The starting design is a nanobody (VHH) that sits against a patch of loops and strands on its target, a Cu-Zn superoxide dismutase from Pseudomonadota.

Target sequence: MKPNHPRLPALRHAALGALATAALLATGAARADSSVTVKLVGPDGPGATIGHVMLADTPAGLQFTPMLTGLPPGPHGFHVHANGSCDTTTSPEGKPVPAGAAGGHFDPEGHKAHAGPGGMGHMGDLPVLDVDPDGRASKPVVAPRLKLAEVAGKAIVIHAGGDNYADQPAPLGGGGARLACGLIP

Starting nanobody: QVQLVESGGGLVQAGGSLRLSCAASGFTSGIIWTGWYRQAPGKQRELVAAIFSNGITVYADFVEGRFTISRGNAKNTVYLQMNSLSVEDTAVYYCATNALNPDQYLKAYWGQGTQVTVSS

The two are predicted to dock like this:
Amino acid sequence: MKPNHPRLPALRHAALGALATAALLATGAARADSSVTVKLVGPDGPGATIGHVMLADTPAGLQFTPMLTGLPPGPHGFHVHANGSCDTTTSPEGKPVPAGAAGGHFDPEGHKAHAGPGGMGHMGDLPVLDVDPDGRASKPVVAPRLKLAEVAGKAIVIHAGGDNYADQPAPLGGGGARLACGLIP
Amino acid sequence: QVQLVESGGGLVQAGGSLRLSCAASGFTSGIIWTGWYRQAPGKQRELVAAIFSNGITVYADFVEGRFTISRGNAKNTVYLQMNSLSVEDTAVYYCATNALNPDQYLKAYWGQGTQVTVSS
Repeated sequence: MKPNHPRLPALRHAALGALATAALLATGAARADSSVTVKLVGPDGPGATIGHVMLADTPAGLQFTPMLTGLPPGPHGFHVHANGSCDTTTSPEGKPVPAGAAGGHFDPEGHKAHAGPGGMGHMGDLPVLDVDPDGRASKPVVAPRLKLAEVAGKAIVIHAGGDNYADQPAPLGGGGARLACGLIP
Repeated sequence: QVQLVESGGGLVQAGGSLRLSCAASGFTSGIIWTGWYRQAPGKQRELVAAIFSNGITVYADFVEGRFTISRGNAKNTVYLQMNSLSVEDTAVYYCATNALNPDQYLKAYWGQGTQVTVSS
């Protein structure tokens, strides 16, 4: 039975000087390991900023903590994409592809399948982004197969549709069009 | 503050069509999307279709090409044309949109809903 949170005596001795600097450094350094600014994407390229996603390594995997607004309520496909660009590209048919420059889902092991965050598919496939009835996303998700260093220089993409973690009945979980994108530093 | 008024619901036979309308009024700054959701008895509310200010449209998989979301000539009205209706489409249909609230952040607003009943 573990009733107590460990408290460093140094926080109480931080009123005494040098140990407060370790706590203060930890608070300053403990802002997310990476912060991704997320923008809506459309035919003309990236547009309005809708907030941020904070990325941090944890023992359970790479944690994504969204602080986003302005999204349609419900689940959205949420993925790391292979390329670090949110620019709009043009399809072979001449149609704009918002965040097309981000490429496909990050797939360093070449699985070429959409199988969800714990499956045998793209490593970039994250748990769905949950958007509450007010249009806000704040619930953290964890990608158990990723580390921050593996995704540095890639992009995160939020899709207009959801994600059923399979390539059936629709490809790539049914997320469809790319709605928002952010560069991972 | 944003107010949304749905209309066009009602009773229709299977295979029939309905056109839902959503009229927005009040303070409408910062609108990015307007969408239709539905809720059948005992089920969770689910997205049916959404239209974004940049012209992108989205549809839930169960729509299967039967519904079309569109914006009216006056940009304050959004329509859902529903064709080839089946009894599984019976639900309350809600309009939703985002807007800036007075505290300068985007918030979703909801209409009261309109009943669609499809009889066999």

Every structure and outcome here comes from computation, with no assay behind it. Residues are numbered sequentially along each chain, not by an antibody scheme.

The binder's Trp33, in CDR1, lies against target Leu71, Pro72 and Pro73 and hydrogen-bonds to the backbone of Gly70. Framework residues Tyr37 and Trp110 also meet target Pro73. CDR2 reaches target Val41, Pro43, Pro72, Ala160 and Leu179, while CDR3 meets Gly70 and Asp134. All replacements are in the binder.

Ala108, in CDR3, rests against target Asp134, and their backbones share a hydrogen bond. Does the binder attach better after A108K?

Prediction: No, it attaches far less well. The variant has no reliable pose, so its contacts are unknown. A long, charged lysine may not fit where the backbones come so close.

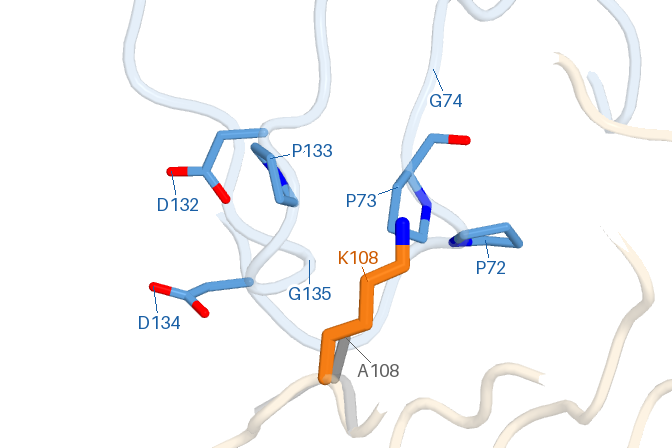
A108K laid onto the earlier pose, with the old side chain gray, the new one orange and target residues, including Pro73 and Asp134, blue. Each close-up shows one of several predicted models, with close polar atoms joined by dashes; the text goes by what most predictions agree on, which may be fewer bonds.

Phe52, in CDR2, lies against target Pro72 and Leu179. Does F52V hurt binding?

Prediction: Yes, binding suffers. Valine loses Pro72 and only grazes Leu179, so it is probably too short to cover this nonpolar patch.

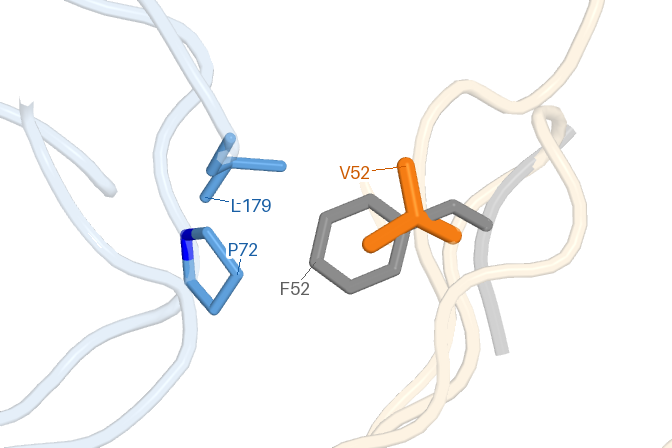
F52V beside target Pro72 and Leu179.

Leu106, in CDR3, sits against target Gly70. Does L106H sacrifice binding strength?

Prediction: No, strength improves, and this variant becomes the running best. Histidine lightly brushes target Thr69, Gly70 and Asp134, while binder Asn98 settles against Gly70. A polar ring may suit these polar surroundings better than leucine does.

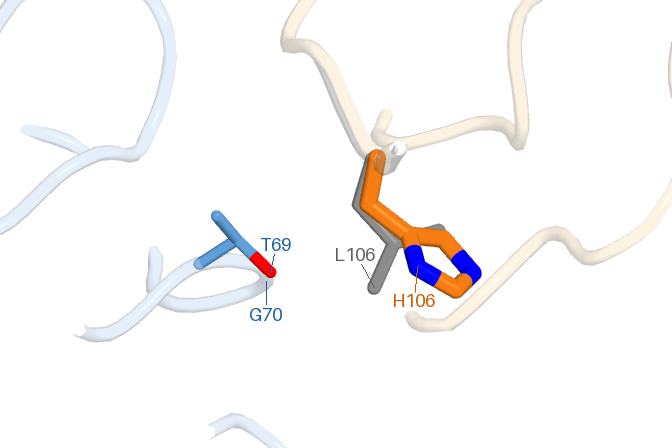
L106H beside target Thr69 and Gly70.

Trp33 bonds to target Gly70 and covers Leu71 through Pro73, while Phe52 meets target Pro72 and Leu179. Does W33M together with F52V give the target a stronger partner than the running best?

Prediction: No, a far weaker one, with no dependable pose. Removing both aromatic rings around target Pro72 probably strips away too much packing, though this variant cannot apportion the loss.

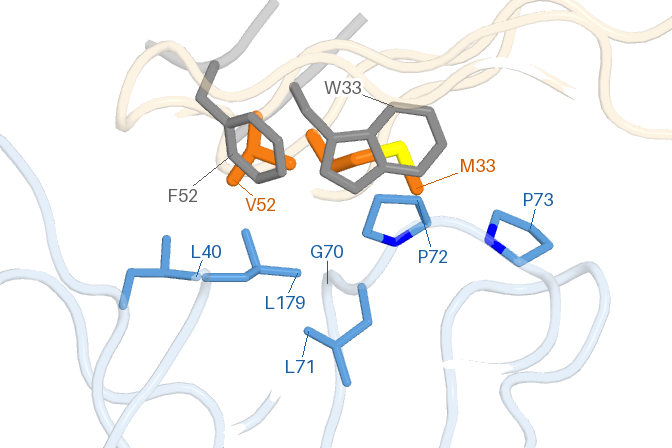
W33M and F52V with target Leu40, Gly70 through Pro73, and Leu179.

Ile32, in CDR1, touches target Leu40. Does the binder attach better after I32V?

Prediction: No, about as before. Valine still reaches Leu40, which suggests that either branched side chain serves, and binder Tyr105 gains contact with target Thr69. The running best keeps Ile32.

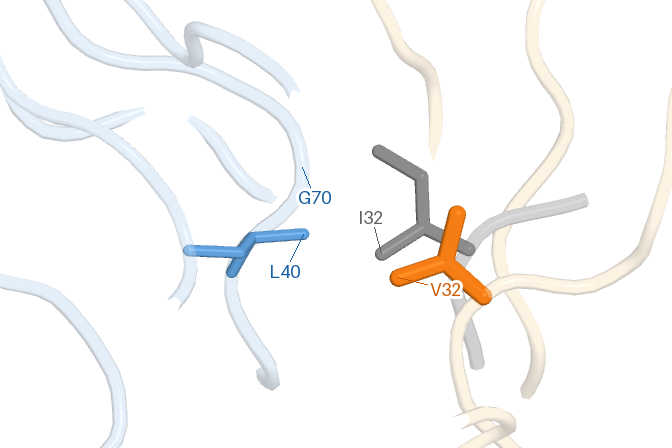
I32V beside target Leu40 and Gly70.

Asn98, in CDR3, now leans on target Gly70. Does N98E hurt binding?

Prediction: Yes, binding suffers badly. Glutamate keeps that contact and hydrogen-bonds to the Gly70 backbone. Binder Ile32 also reaches Gly70, but Trp33 loses its bond there. That exchange, or the cost of bringing a charge into the interface, may outweigh the gains in this setting.

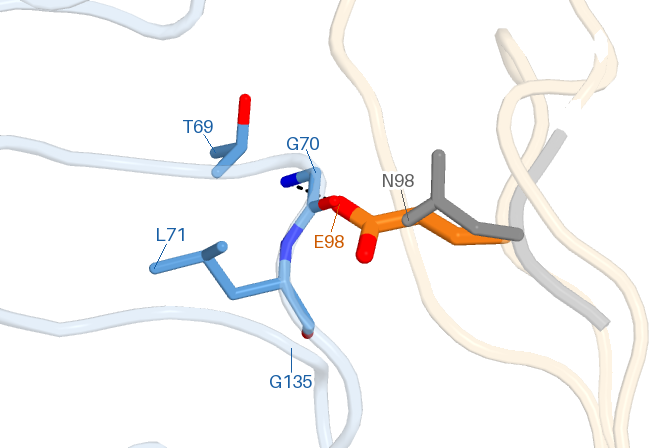
N98E with target Thr69, Gly70, Leu71 and Gly135.

The ring of Phe52 spans target Pro72 and Leu179. Does F52M sacrifice binding strength?

Prediction: Yes, strength is lost. Methionine holds Leu179 but gives up Pro72. In this design, a flexible chain seems to cover the patch less well than a ring.

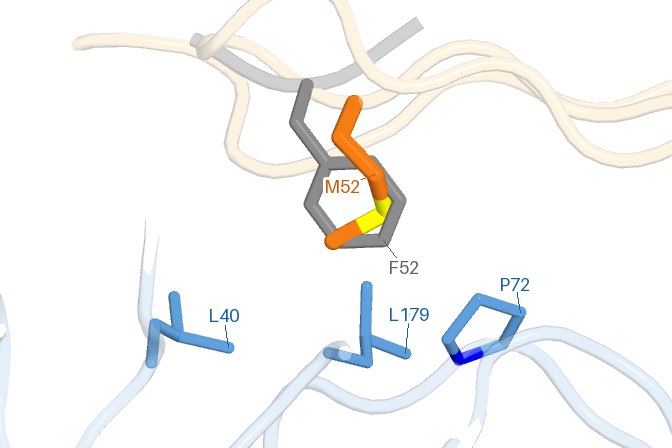
F52M with target Leu40, Pro72 and Leu179.

His106 skims target Thr69, Gly70 and Asp134. Does H106S give the target a stronger partner than the running best?

Prediction: No, a weaker one. Serine makes faint contact with the same residues and with target Arg136. The contacts do not explain the loss, though histidine's bulk may matter.

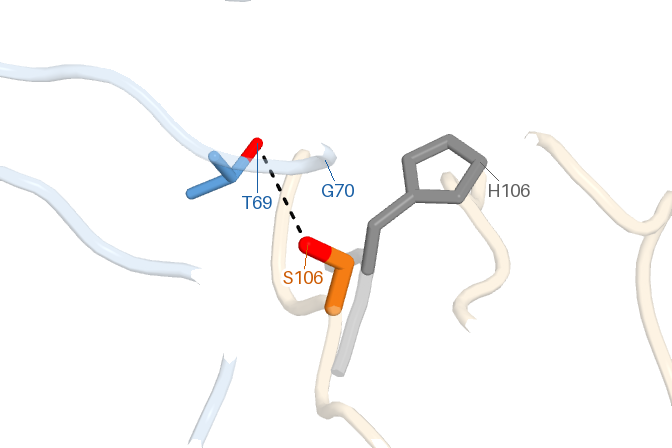
H106S beside target Thr69 and Gly70.

Trp33 lines target Leu71, Pro72 and Pro73 and bonds to the Gly70 backbone. Does the binder attach better after W33L?

Prediction: No, it attaches far less well, and its placement becomes uncertain. Leucine is nonpolar but lacks the broad ring and its hydrogen-bond donor, so hydrophobicity alone appears insufficient.

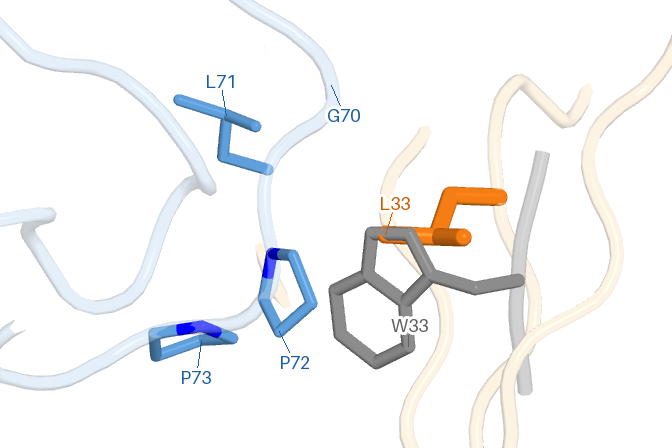
W33L beside target Gly70 through Pro73.

W33A leaves only a methyl group where tryptophan meets that same target loop. Does it hurt binding?

Prediction: Yes, binding suffers severely. No trustworthy pose emerges, plausibly because alanine leaves the target's prolines largely uncovered.

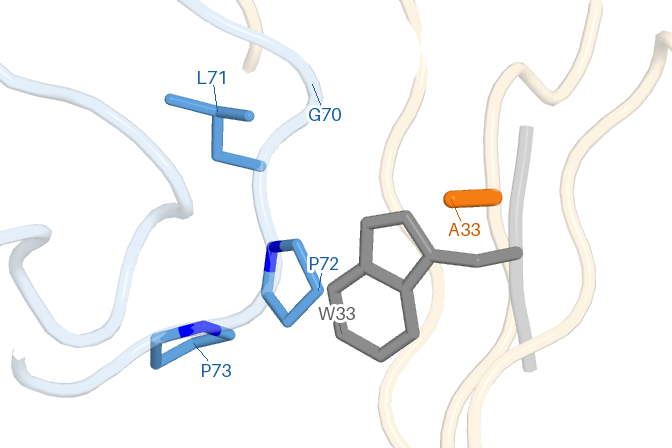
W33A beside target Gly70 through Pro73.

W33R puts a long, charged hydrogen-bond donor where tryptophan touches target Gly70 through Pro73. Does it sacrifice binding strength?

Prediction: Yes, a great deal, and the binder cannot be placed with confidence. Arginine has size, but its charge is probably a poor match for leucine and proline.

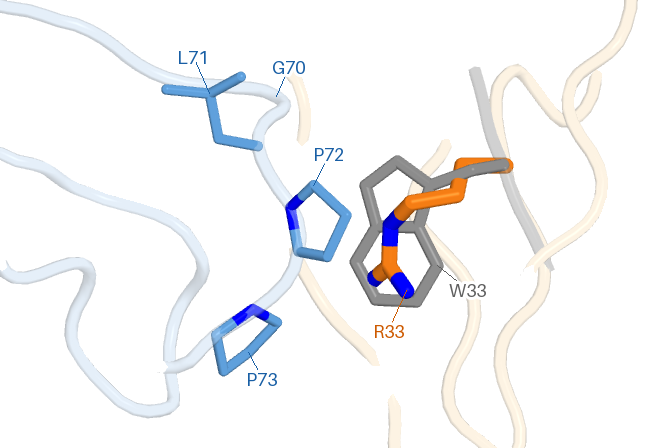
W33R laid onto the earlier pose, beside target Gly70 through Pro73.

F52Y adds a hydroxyl to the ring that touches target Pro72 and Leu179. Does it give the target a stronger partner?

Prediction: No, an equivalent one. Tyrosine keeps both contacts and adds target Ala160, while binder Asn98 loses target Gly70. The ring appears to do the same job either way, and the running best keeps Phe52.

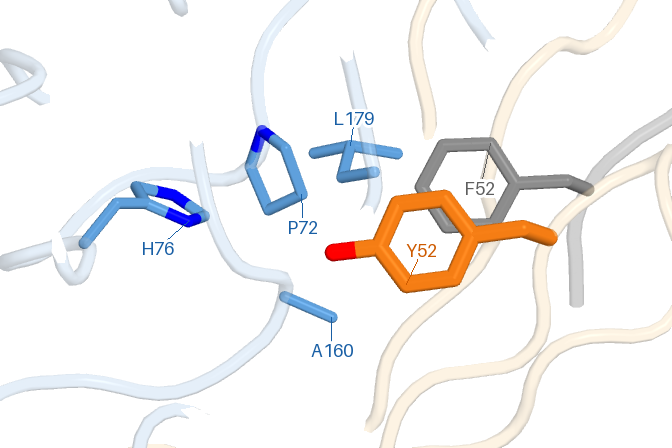
F52Y with target Pro72, His76, Ala160 and Leu179.

Asn98 touches target Gly70, and Ala108 meets target Asp134 through packing and a backbone hydrogen bond. Does the binder attach better after N98E and A108V together?

Prediction: Yes, it attaches better, and both replacements enter the running best. Glu98 again touches and bonds to target Gly70, with binder Ile32 gaining contact there and Trp33 losing its bond. Val108 gives up the backbone bond but nestles against target Pro73 and Asp134.

Since N98E alone fares far worse, valine makes the difference when Glu98 is present, perhaps by filling space that alanine leaves open. Whether valine would help without Glu98 is untested.

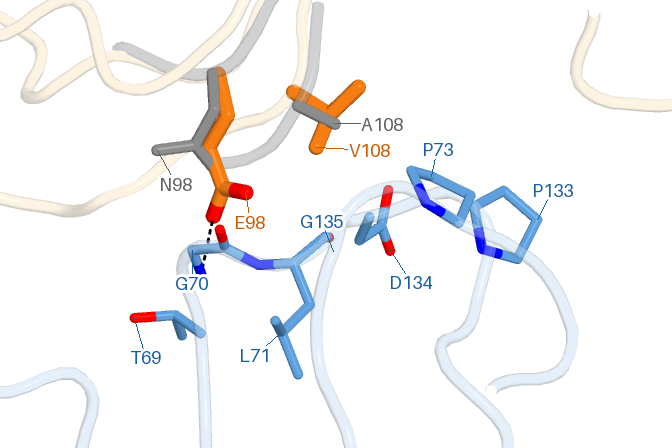
N98E and A108V with target residues including Gly70, Pro73 and Asp134.

In this running best, Phe52 still rests on target Pro72 and Leu179. Does F52M hurt binding here?

Prediction: No, it helps, and it is carried forward. Methionine now lies against Pro72 rather than Leu179. Binder Ile56 trades target Gly42 and Pro43 for Pro98 and Leu179, and Val108 loses target Pro73.

The same replacement is unfavorable without Glu98 and Val108. That pair may shift how the binder sits, letting Met52 and Ile56 share the patch that phenylalanine otherwise spans.

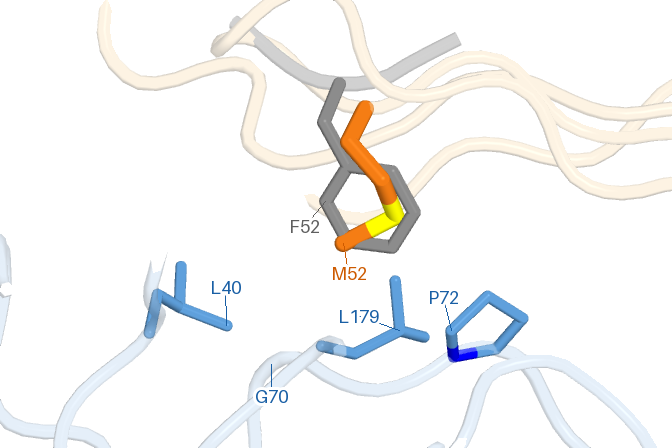
F52M with target Leu40, Gly70, Pro72 and Leu179.

Thr28, in CDR1, makes no lasting contact with the target. Does T28I sacrifice binding strength?

Prediction: No, strength is preserved, probably because isoleucine also stays clear of the target. Binder His106 gains packing and a hydrogen bond with target Arg136, without evident benefit. The running best keeps Thr28.

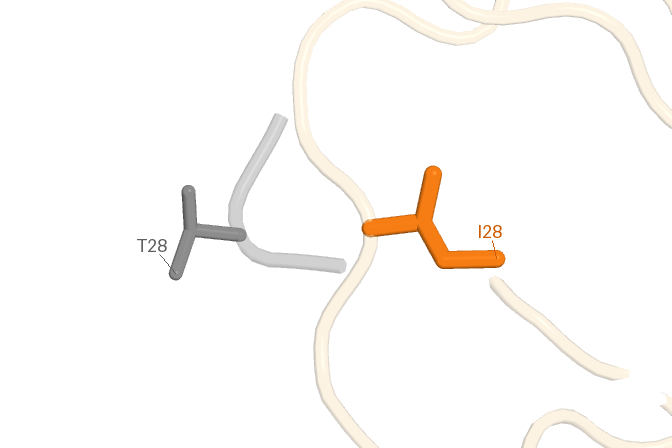
T28I, with the old binder laid onto the new pose and no target residue near enough to draw.

The best design overall carries F52M, N98E, L106H and A108V. It is predicted to bind far better than the starting design, and its interface is modelled with confidence.

Final nanobody: QVQLVESGGGLVQAGGSLRLSCAASGFTSGIIWTGWYRQAPGKQRELVAAIMSNGITVYADFVEGRFTISRGNAKNTVYLQMNSLSVEDTAVYYCATEALNPDQYHKVYWGQGTQVTVSS

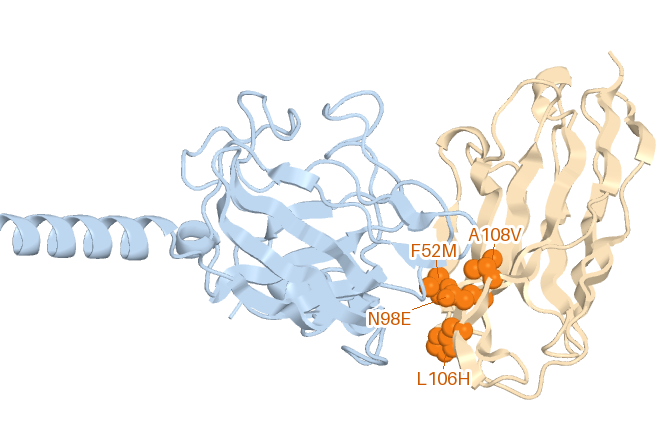
The whole final complex, with the target pale blue, the binder pale orange and the side chains that differ from the start as orange spheres.

The predictions favor a binder that covers the target's Gly70 to Pro73 loop with broad side chains and hydrogen-bonds to exposed backbone. Tryptophan at binder position 33 is the clearest preference, and it stays against Leu71, Pro72 and Pro73 even without its bond to Gly70. Binder Tyr37, Asn54 and Trp110 bond to the backbones of target Pro73, Val41 and Pro133 respectively, though no variant tests them.

The target's Pro72 and Leu179 patch favors a sizeable, largely nonpolar side chain at binder position 52: an aromatic ring alongside Asn98 and Ala108, or methionine alongside Glu98 and Val108, with Ile56 and Val58 covering Leu179. In CDR3, the predictions prefer histidine to leucine or serine at 106, and glutamate at 98 paired with a compact valine at 108. Positions 28 and 32 tolerate the replacements tried. The changes to avoid, by these predictions, are losing Trp33, shrinking position 52 to valine, placing lysine at 108 and introducing Glu98 on its own.